# Substitutions in a nanobody against a YopX domain protein

An aspartate on a short helix stands out in this binding site, lying between a patch of aromatic side chains and an exposed strand. The target is a YopX protein domain-containing protein from Tamlana carrageenivorans, and the binder is a nanobody. Nothing here is measured: every structure and effect is a computational prediction.

Target: MDREIKFRFWDKTLNKMIYRALLPYDCEHKDIKVMQFTGFKDCKGVDIYEGDILTSIDIFDKSEQVYWCETYGGWMLDMTDSQDQKDGTVLGSDLEDFQFYVSGNIYENK

Starting nanobody: QVQLVESGGGLVQVGGSLRLSCVVSGSFSGFNRMGWYRQAPGKRREMVADISDDGNTDYAGSVKGRFTISRDNAKKTSYLQMNNVKPEDTGVYYCRLRALFSYWGQGTQVTVSS

Backbone model:
């Protein structure tokens, strides 16, 4: 099965989230923050991207950030209450067990 | 391999108390949360309470003030003290460890009788 590969990016100059095909310039520019589609959808069928904030229907009002964990080599949900440290659980495992929905992201609704 | 074993379930009268325990065996590392979930027949599994390894707790509104979660990190054990139980507390109670992966116990039945 082919995995869908797509991106979004945050343009710091325009203060705007953009969903389009990425160009090499977008990956190199300091004012562009590229976010990868994780391959997962939330419980409402919304695409989950790097930097999204997920809220659990089943875990009252907890909001957890989606991030790439370099150490484990995968997409994770940040379980900490600290902005200075991320420590998390594997995204795909939790999505199988519980209902999460995209409630924001680190740039727009932080 | 990580395994979770619940104990302490059973029959309890309305207004009574019950204490559930969950012992985690095997190796896990990093920040984690231990928690309790419950499921009544025909309903979705719902969170009851959880506790982080540094002691921060969260509770469902329906149990706040009646149930208390605690943990003993040296024994790798979480506890759910259920006080003033009500008929709606009836269900299968599952313990969960959220670490790098999520792990579940097999569940223990709690039945509140009038």
């Amino acid at each position: 099965m082919d995995r869908e590969i797509k991106f979004r990016f945050w343009d710091k100059t325009l203060n705007k989230m953009i969903y389009r095909a990425l160009l090499p310039y977008d990956c190199e520019h300091k004012d562009i923050k590229v976010m990868q589609f994780t391959g997962f959808k939330d419980c409402k069928g919304v695409d989950i991207y790097e930097g999204d904030i997920l809220t659990s229907i089943d875990i009252f009002d907890k909001s957890e950030q989606v991030y790439w964990c370099e150490t484990y080599g995968g997409w994770m949900l940040d379980m900490t209450d600290s902005q200075d440290q991320k420590d998390g659980t594997v995204l795909g495992s939790d999505l199988e067990d519980f209902q999460f929905y995209v409630s924001g992201n680190i740039y727009e609704n932080k | 391999q990580v395994q979770l074993v619940e104990s302490g379930g059973g029959l309890v009268q309305v207004g009574g108390s019950l204490r559930l325990s969950c012992v985690v065996s095997g190796s896990f590392s990093g920040f984690n949360r231990m928690g309790w979930y419950r499921q009544a027949p025909g309903k979705r599994r719902e969170m009851v309470a959880d506790i982080s390894d540094d002691g921060n707790t969260d509770y469902a509104g329906s149990v706040k003030g009646r149930f208390t979660i605690s943990r003993d990190n040296a024994k790798k054990t979480s506890y759910l003290q259920m006080n003033n139980v009500k008929p709606e507390d009836t269900g299968v109670y599952y313990c969960r460890l959220r670490a790098l992966f999520s792990y579940w116990g097999q569940g223990t039945q709690v039945t509140v009788s009038s």

Numbering is sequential along each chain, not by an antibody scheme. That aspartate, target D94, initially meets CDR3 residues R96, R98 and S102. All substitutions are in the nanobody, and each mutant is compared with the current lead, at first the starting design.

## S102Y

CDR3 residue S102 hydrogen-bonds to target D94. Tyrosine here has a strongly negative predicted effect. No reliable pose emerges, perhaps because the ring is too bulky for the serine's place.

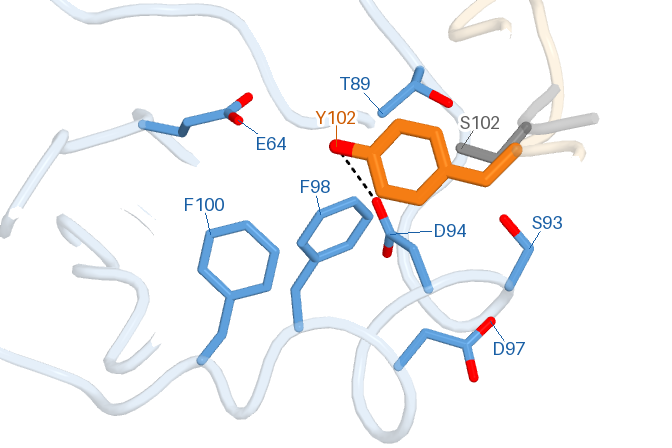
S102Y near target T89, D94 and D97, with the old side chain gray, the new one orange and target residues blue. In every panel, a dashed line is a polar contact in that particular model; only those that persist from model to model count as bonds in the text.

## R33H, N56F and R98G

R33 in CDR1 lies near the like-charged target K62, and N56 in CDR2 grazes target D81. R98 forms salt bridges with target E64 and D94 and rests against M79 and T89. The mutant ranks far worse. Its placement is uncertain, and losing the salt bridges is a plausible cause that cannot be separated from the other changes.

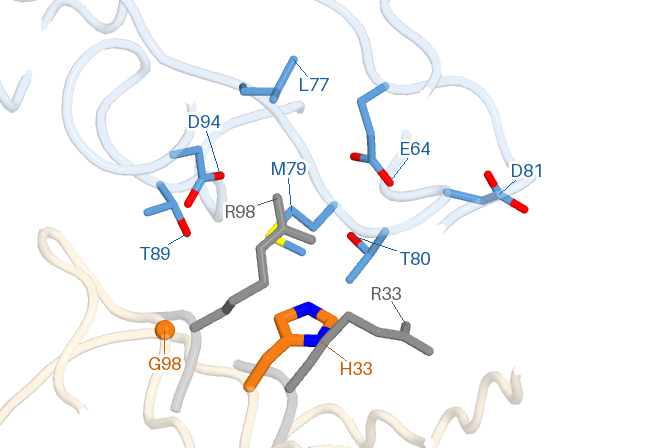
R98G and R33H with target E64, M79 and D94.

## R98I

Here R98 alone changes, exchanging the charge that meets target E64 and D94 for a branched hydrocarbon. This is expected to hurt. Isoleucine retains only the contact with target T89, while nanobody F31 loses target M79 and T80. The acidic pair seems to need a long, positive partner.

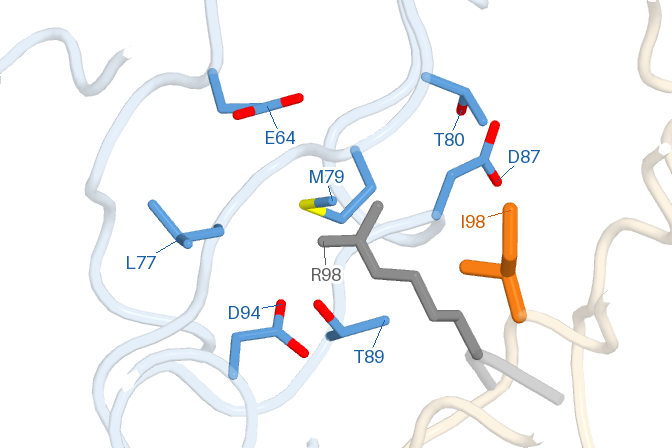
R98I with target E64, T89 and D94.

## R33Y and L100M

R33 faces target K62. L100 in CDR3 lies against target Y72, M76 and V90, its backbone bonded to T89 and V90. The pair ranks better and becomes the current lead.

Y33 packs against target K62 and M79, plausibly replacing repulsion with a snug contact. M100 keeps the backbone bonds and touches Y72 and M76. Neither substitution is tested alone, so the credit is unassigned.

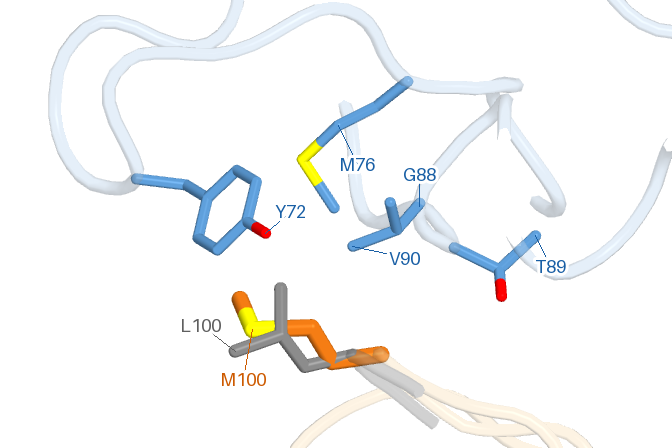
L100M with target Y72, M76 and V90.

## F31K, M100R and F101L

F31 in CDR1 covers target M79, T80 and D87. M100 touches target Y72 and M76, and neighboring F101 touches Y72 and V90. Together the substitutions are predicted to stabilize the complex, and all are carried forward.

K31 preserves the phenylalanine's contacts, including a backbone hydrogen bond to D87. R100 keeps Y72 and its backbone bonds, L101 keeps V90, and nanobody R96 gains a salt bridge to target D97. Added positive charge may suit this acidic target, although neither new basic residue forms a salt bridge.

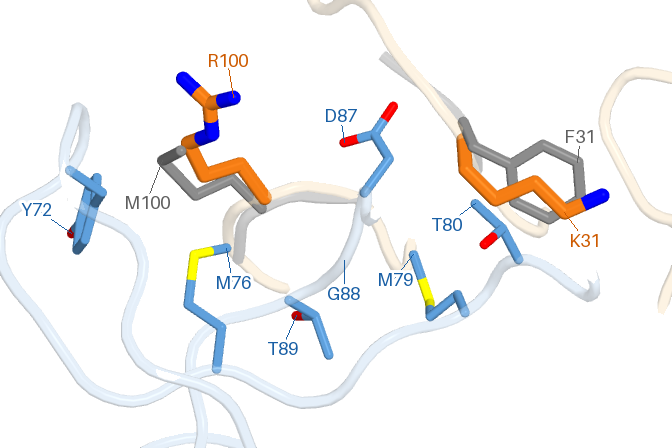
M100R and F31K with target Y72, M79 and D87.

## D58S

Nanobody D58, in CDR2, touches target F60 and forms a salt bridge with K62. Serine is expected to help, and this mutant becomes the current lead. S58 keeps the F60 contact without the salt bridge. The contacts do not explain the gain, though shedding negative charge near an acidic target could contribute.

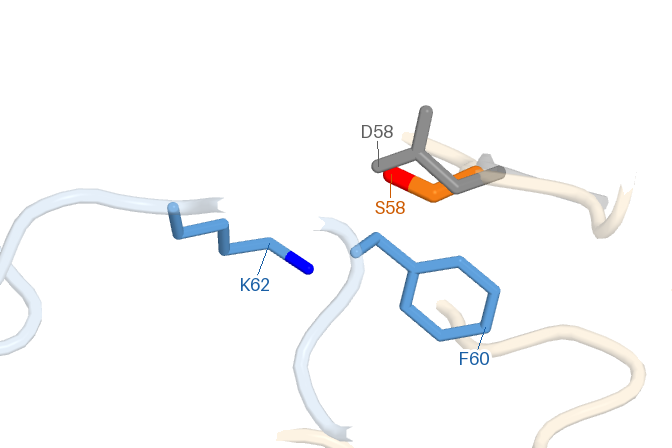
D58S with target F60 and K62.

## R98N

R98 now lies along target I59, M79 and T89 while bridging E64 and D94. With asparagine, the design ranks far below the current lead. The model finds no dependable pose, suggesting that polarity cannot replace arginine's reach and charge.

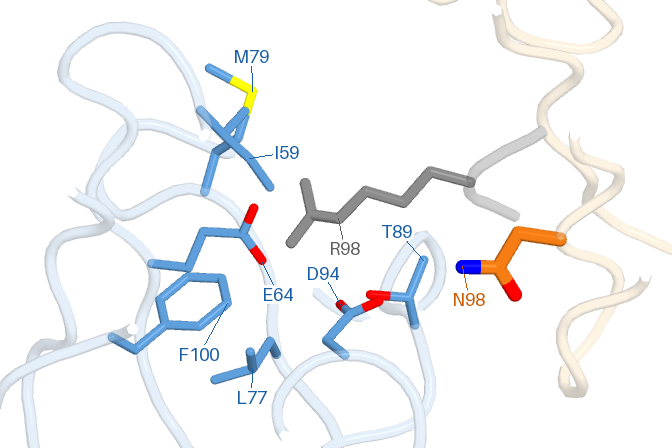
R98N with target I59, E64, M79 and D94.

## G30S

G30 in CDR1 only brushes target D87. The predicted effect of serine is sharply negative, leaving the docking uncertain. So slight a contact offers no explanation, but the loop may need a backbone shape that glycine adopts more easily.

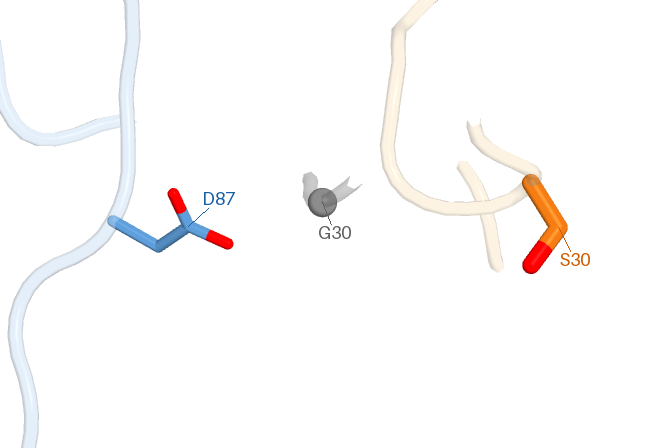
G30S near target D87, with the mutant laid onto the earlier design's pose.

## S58G, Y59K and R98Y

In CDR2, S58 rests on target F60 and Y59 skims it, while R98 holds target E64 and D94. The combination is predicted to destabilize the complex severely. No convincing pose remains. This fits the other R98 replacements, although the CDR2 changes may share responsibility.

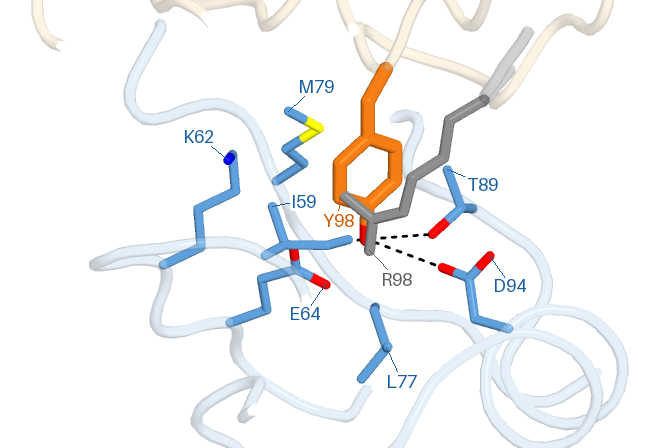
R98Y with target K62, E64 and D94.

## R100Q, L101F and S102R

Along CDR3, R100 touches target Y72, L101 touches V90, and S102 now hydrogen-bonds to T89. This mutant ranks much worse.

R102 gains salt bridges to target E64 and D94, and F101 reaches S93. However, Q100 lacks the backbone bond to T89, the pose shifts, and nanobody K31 loses M79, T80 and its bond to D87. The new bridges may come at the expense of the overall fit.

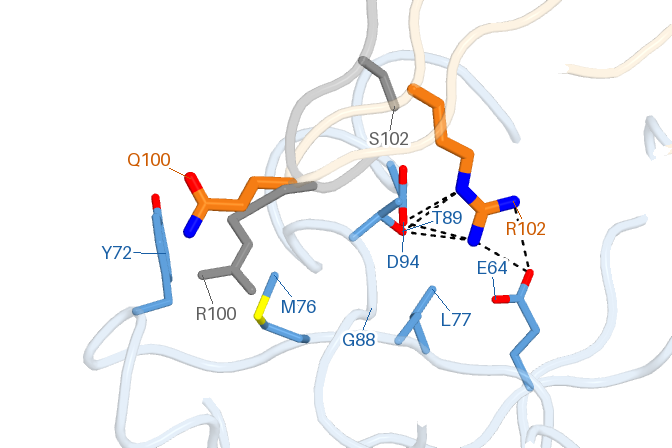
R100Q and S102R with target E64, Y72, T89 and D94.

## S58W, Y59M and R100F

S58 and Y59 sit by target F60, and R100 lies against target Y72. These substitutions are expected to hurt.

F100 contacts Y72, M76 and V90 with its backbone bonds intact, but W58 only grazes F60 and K62, and M59 has no lasting contact. The poorer CDR2 fit or the lost positive charge could outweigh the extra packing.

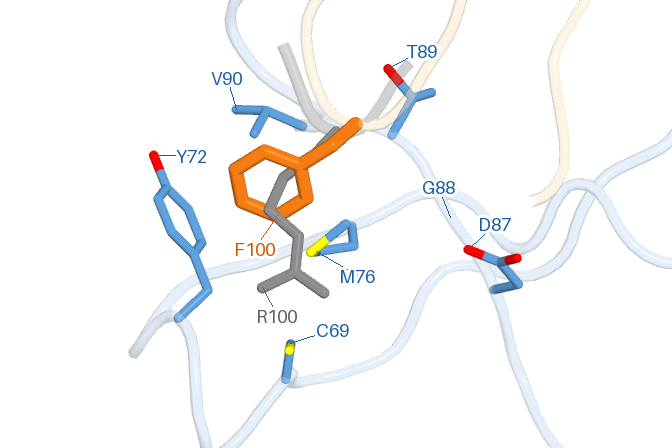
R100F with target Y72, M76 and V90.

## Y33R and D50V

Y33 lies against target K62 and M79, while D50 in CDR2 touches target F60 and forms a salt bridge with K62. The predicted effect is negative.

R33 reaches target E64 and bonds to the M79 backbone, but V50 makes no stable contact. Removing the acid while restoring arginine probably leaves K62 in less favorable surroundings.

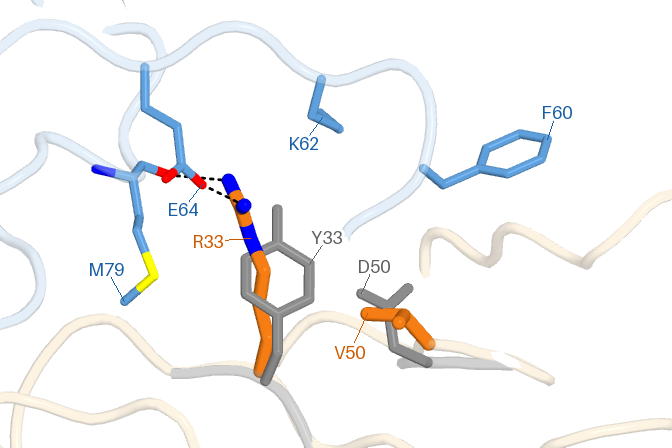
Y33R and D50V with target F60, K62, E64 and M79.

## Y33R and R96A

Y33 covers target K62 and M79. R96 bridges target D94 and D97 and lies against F98. The mutant ranks far worse.

A96 loses all these contacts, and R33 puts positive charge beside K62 again. Both changes look unfavorable, and their costs cannot be separated.

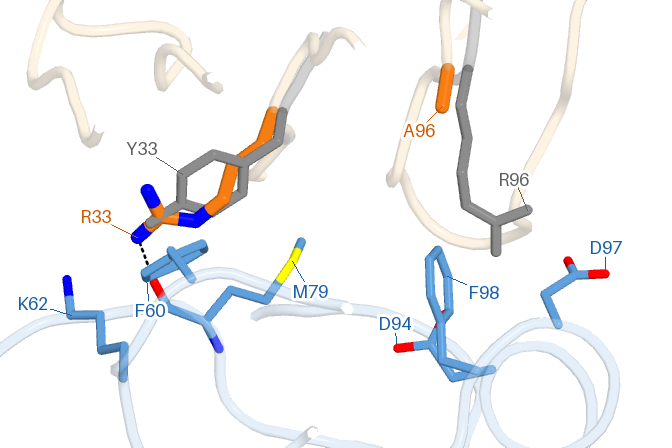
Y33R and R96A with target K62, D94, D97 and F98.

## K31Q and R96H

K31 rests on target M79, T80 and D87, and R96 pairs with the helical aspartates D94 and D97. This pair of substitutions is expected to hurt badly. The binding mode becomes uncertain, perhaps because the shorter, mostly neutral histidine cannot sustain the salt bridges, although K31Q also removes a charge.

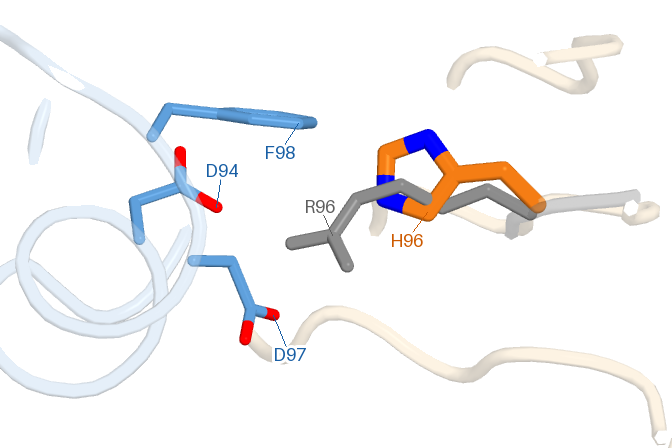
R96H near target D94, D97 and F98, with the mutant laid onto the earlier design's pose.

## A99N

A99 in CDR3 hydrogen-bonds to target T89 through its backbone. Asparagine is predicted to destabilize the complex greatly. The bond survives, but nanobody K31 loses target T80, Y33 loses K62, and R98 ends up near that lysine's like charge. The larger side chain apparently disturbs its neighbors.

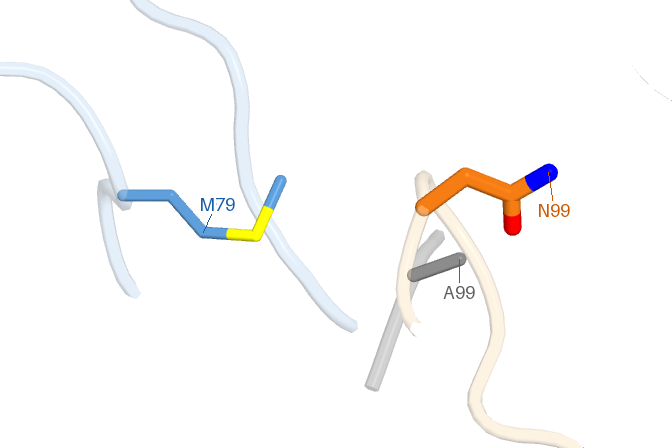
A99N beside target M79.

## Y33R and R100L

Y33 contacts target K62 and M79, while R100 touches target Y72 and makes backbone bonds to T89 and V90. Restoring both starting residues has a large negative predicted effect.

R33 again faces K62, and L100 touches Y72 and M76 without the backbone bonds. Leucine made those bonds in the starting design, so their loss probably reflects the combination rather than leucine itself.

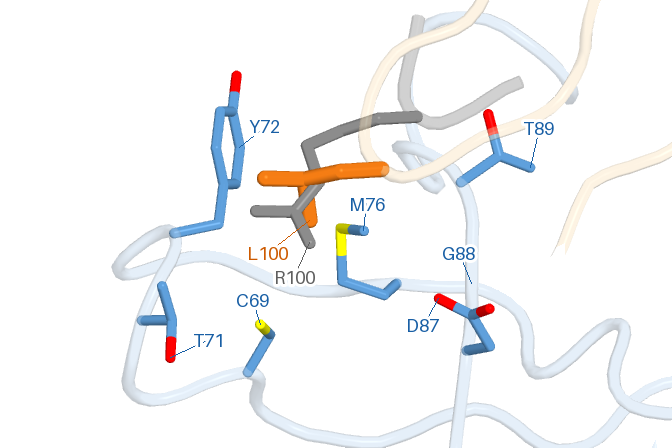
R100L with target Y72, M76 and T89.

## The final design

The best design overall is the D58S mutant. It differs from the start by F31K, R33Y, D58S, L100R and F101L, ranks far better, and has a confidently predicted interface.

Final nanobody: QVQLVESGGGLVQVGGSLRLSCVVSGSFSGKNYMGWYRQAPGKRREMVADISDDGNTSYAGSVKGRFTISRDNAKKTSYLQMNNVKPEDTGVYYCRLRARLSYWGQGTQVTVSS

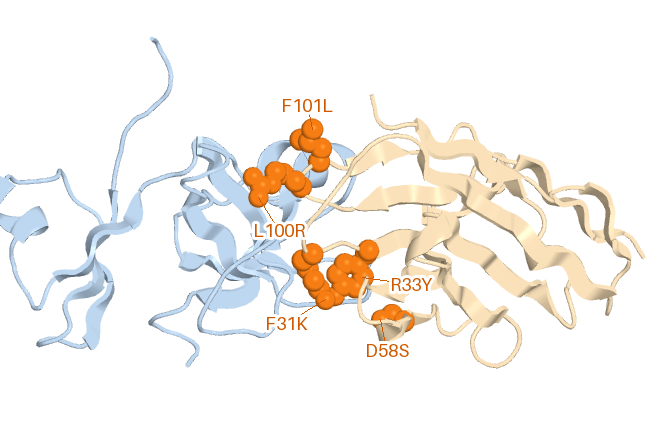
The final complex, with the target pale blue, the nanobody pale orange and side chains that differ from the start as orange spheres.

## What this target wants

The predictions favor long, positive side chains at nanobody positions 96 and 98, with arginines meeting target E64, D94 and D97. The evidence is clearest for R98, since R96 changes only alongside other residues. They also favor small residues at 30, 99 and 102, and a CDR3 backbone that bonds to target T89 and V90.

Around target F60 and K62, the preferred combination is aromatic Y33, acidic D50 and small, neutral S58. K31, R100 and L101 are favored as a group, packing near target M79, Y72 and V90 respectively. Framework Y37 and W104 cover target F98, while R44 pairs with target D58 and M47 lies against I57 and F60, though these positions go untested.

The modelled results argue against removing either central arginine, placing positive charge beside target K62, or enlarging the small loop residues, even when a substitution offers new contacts.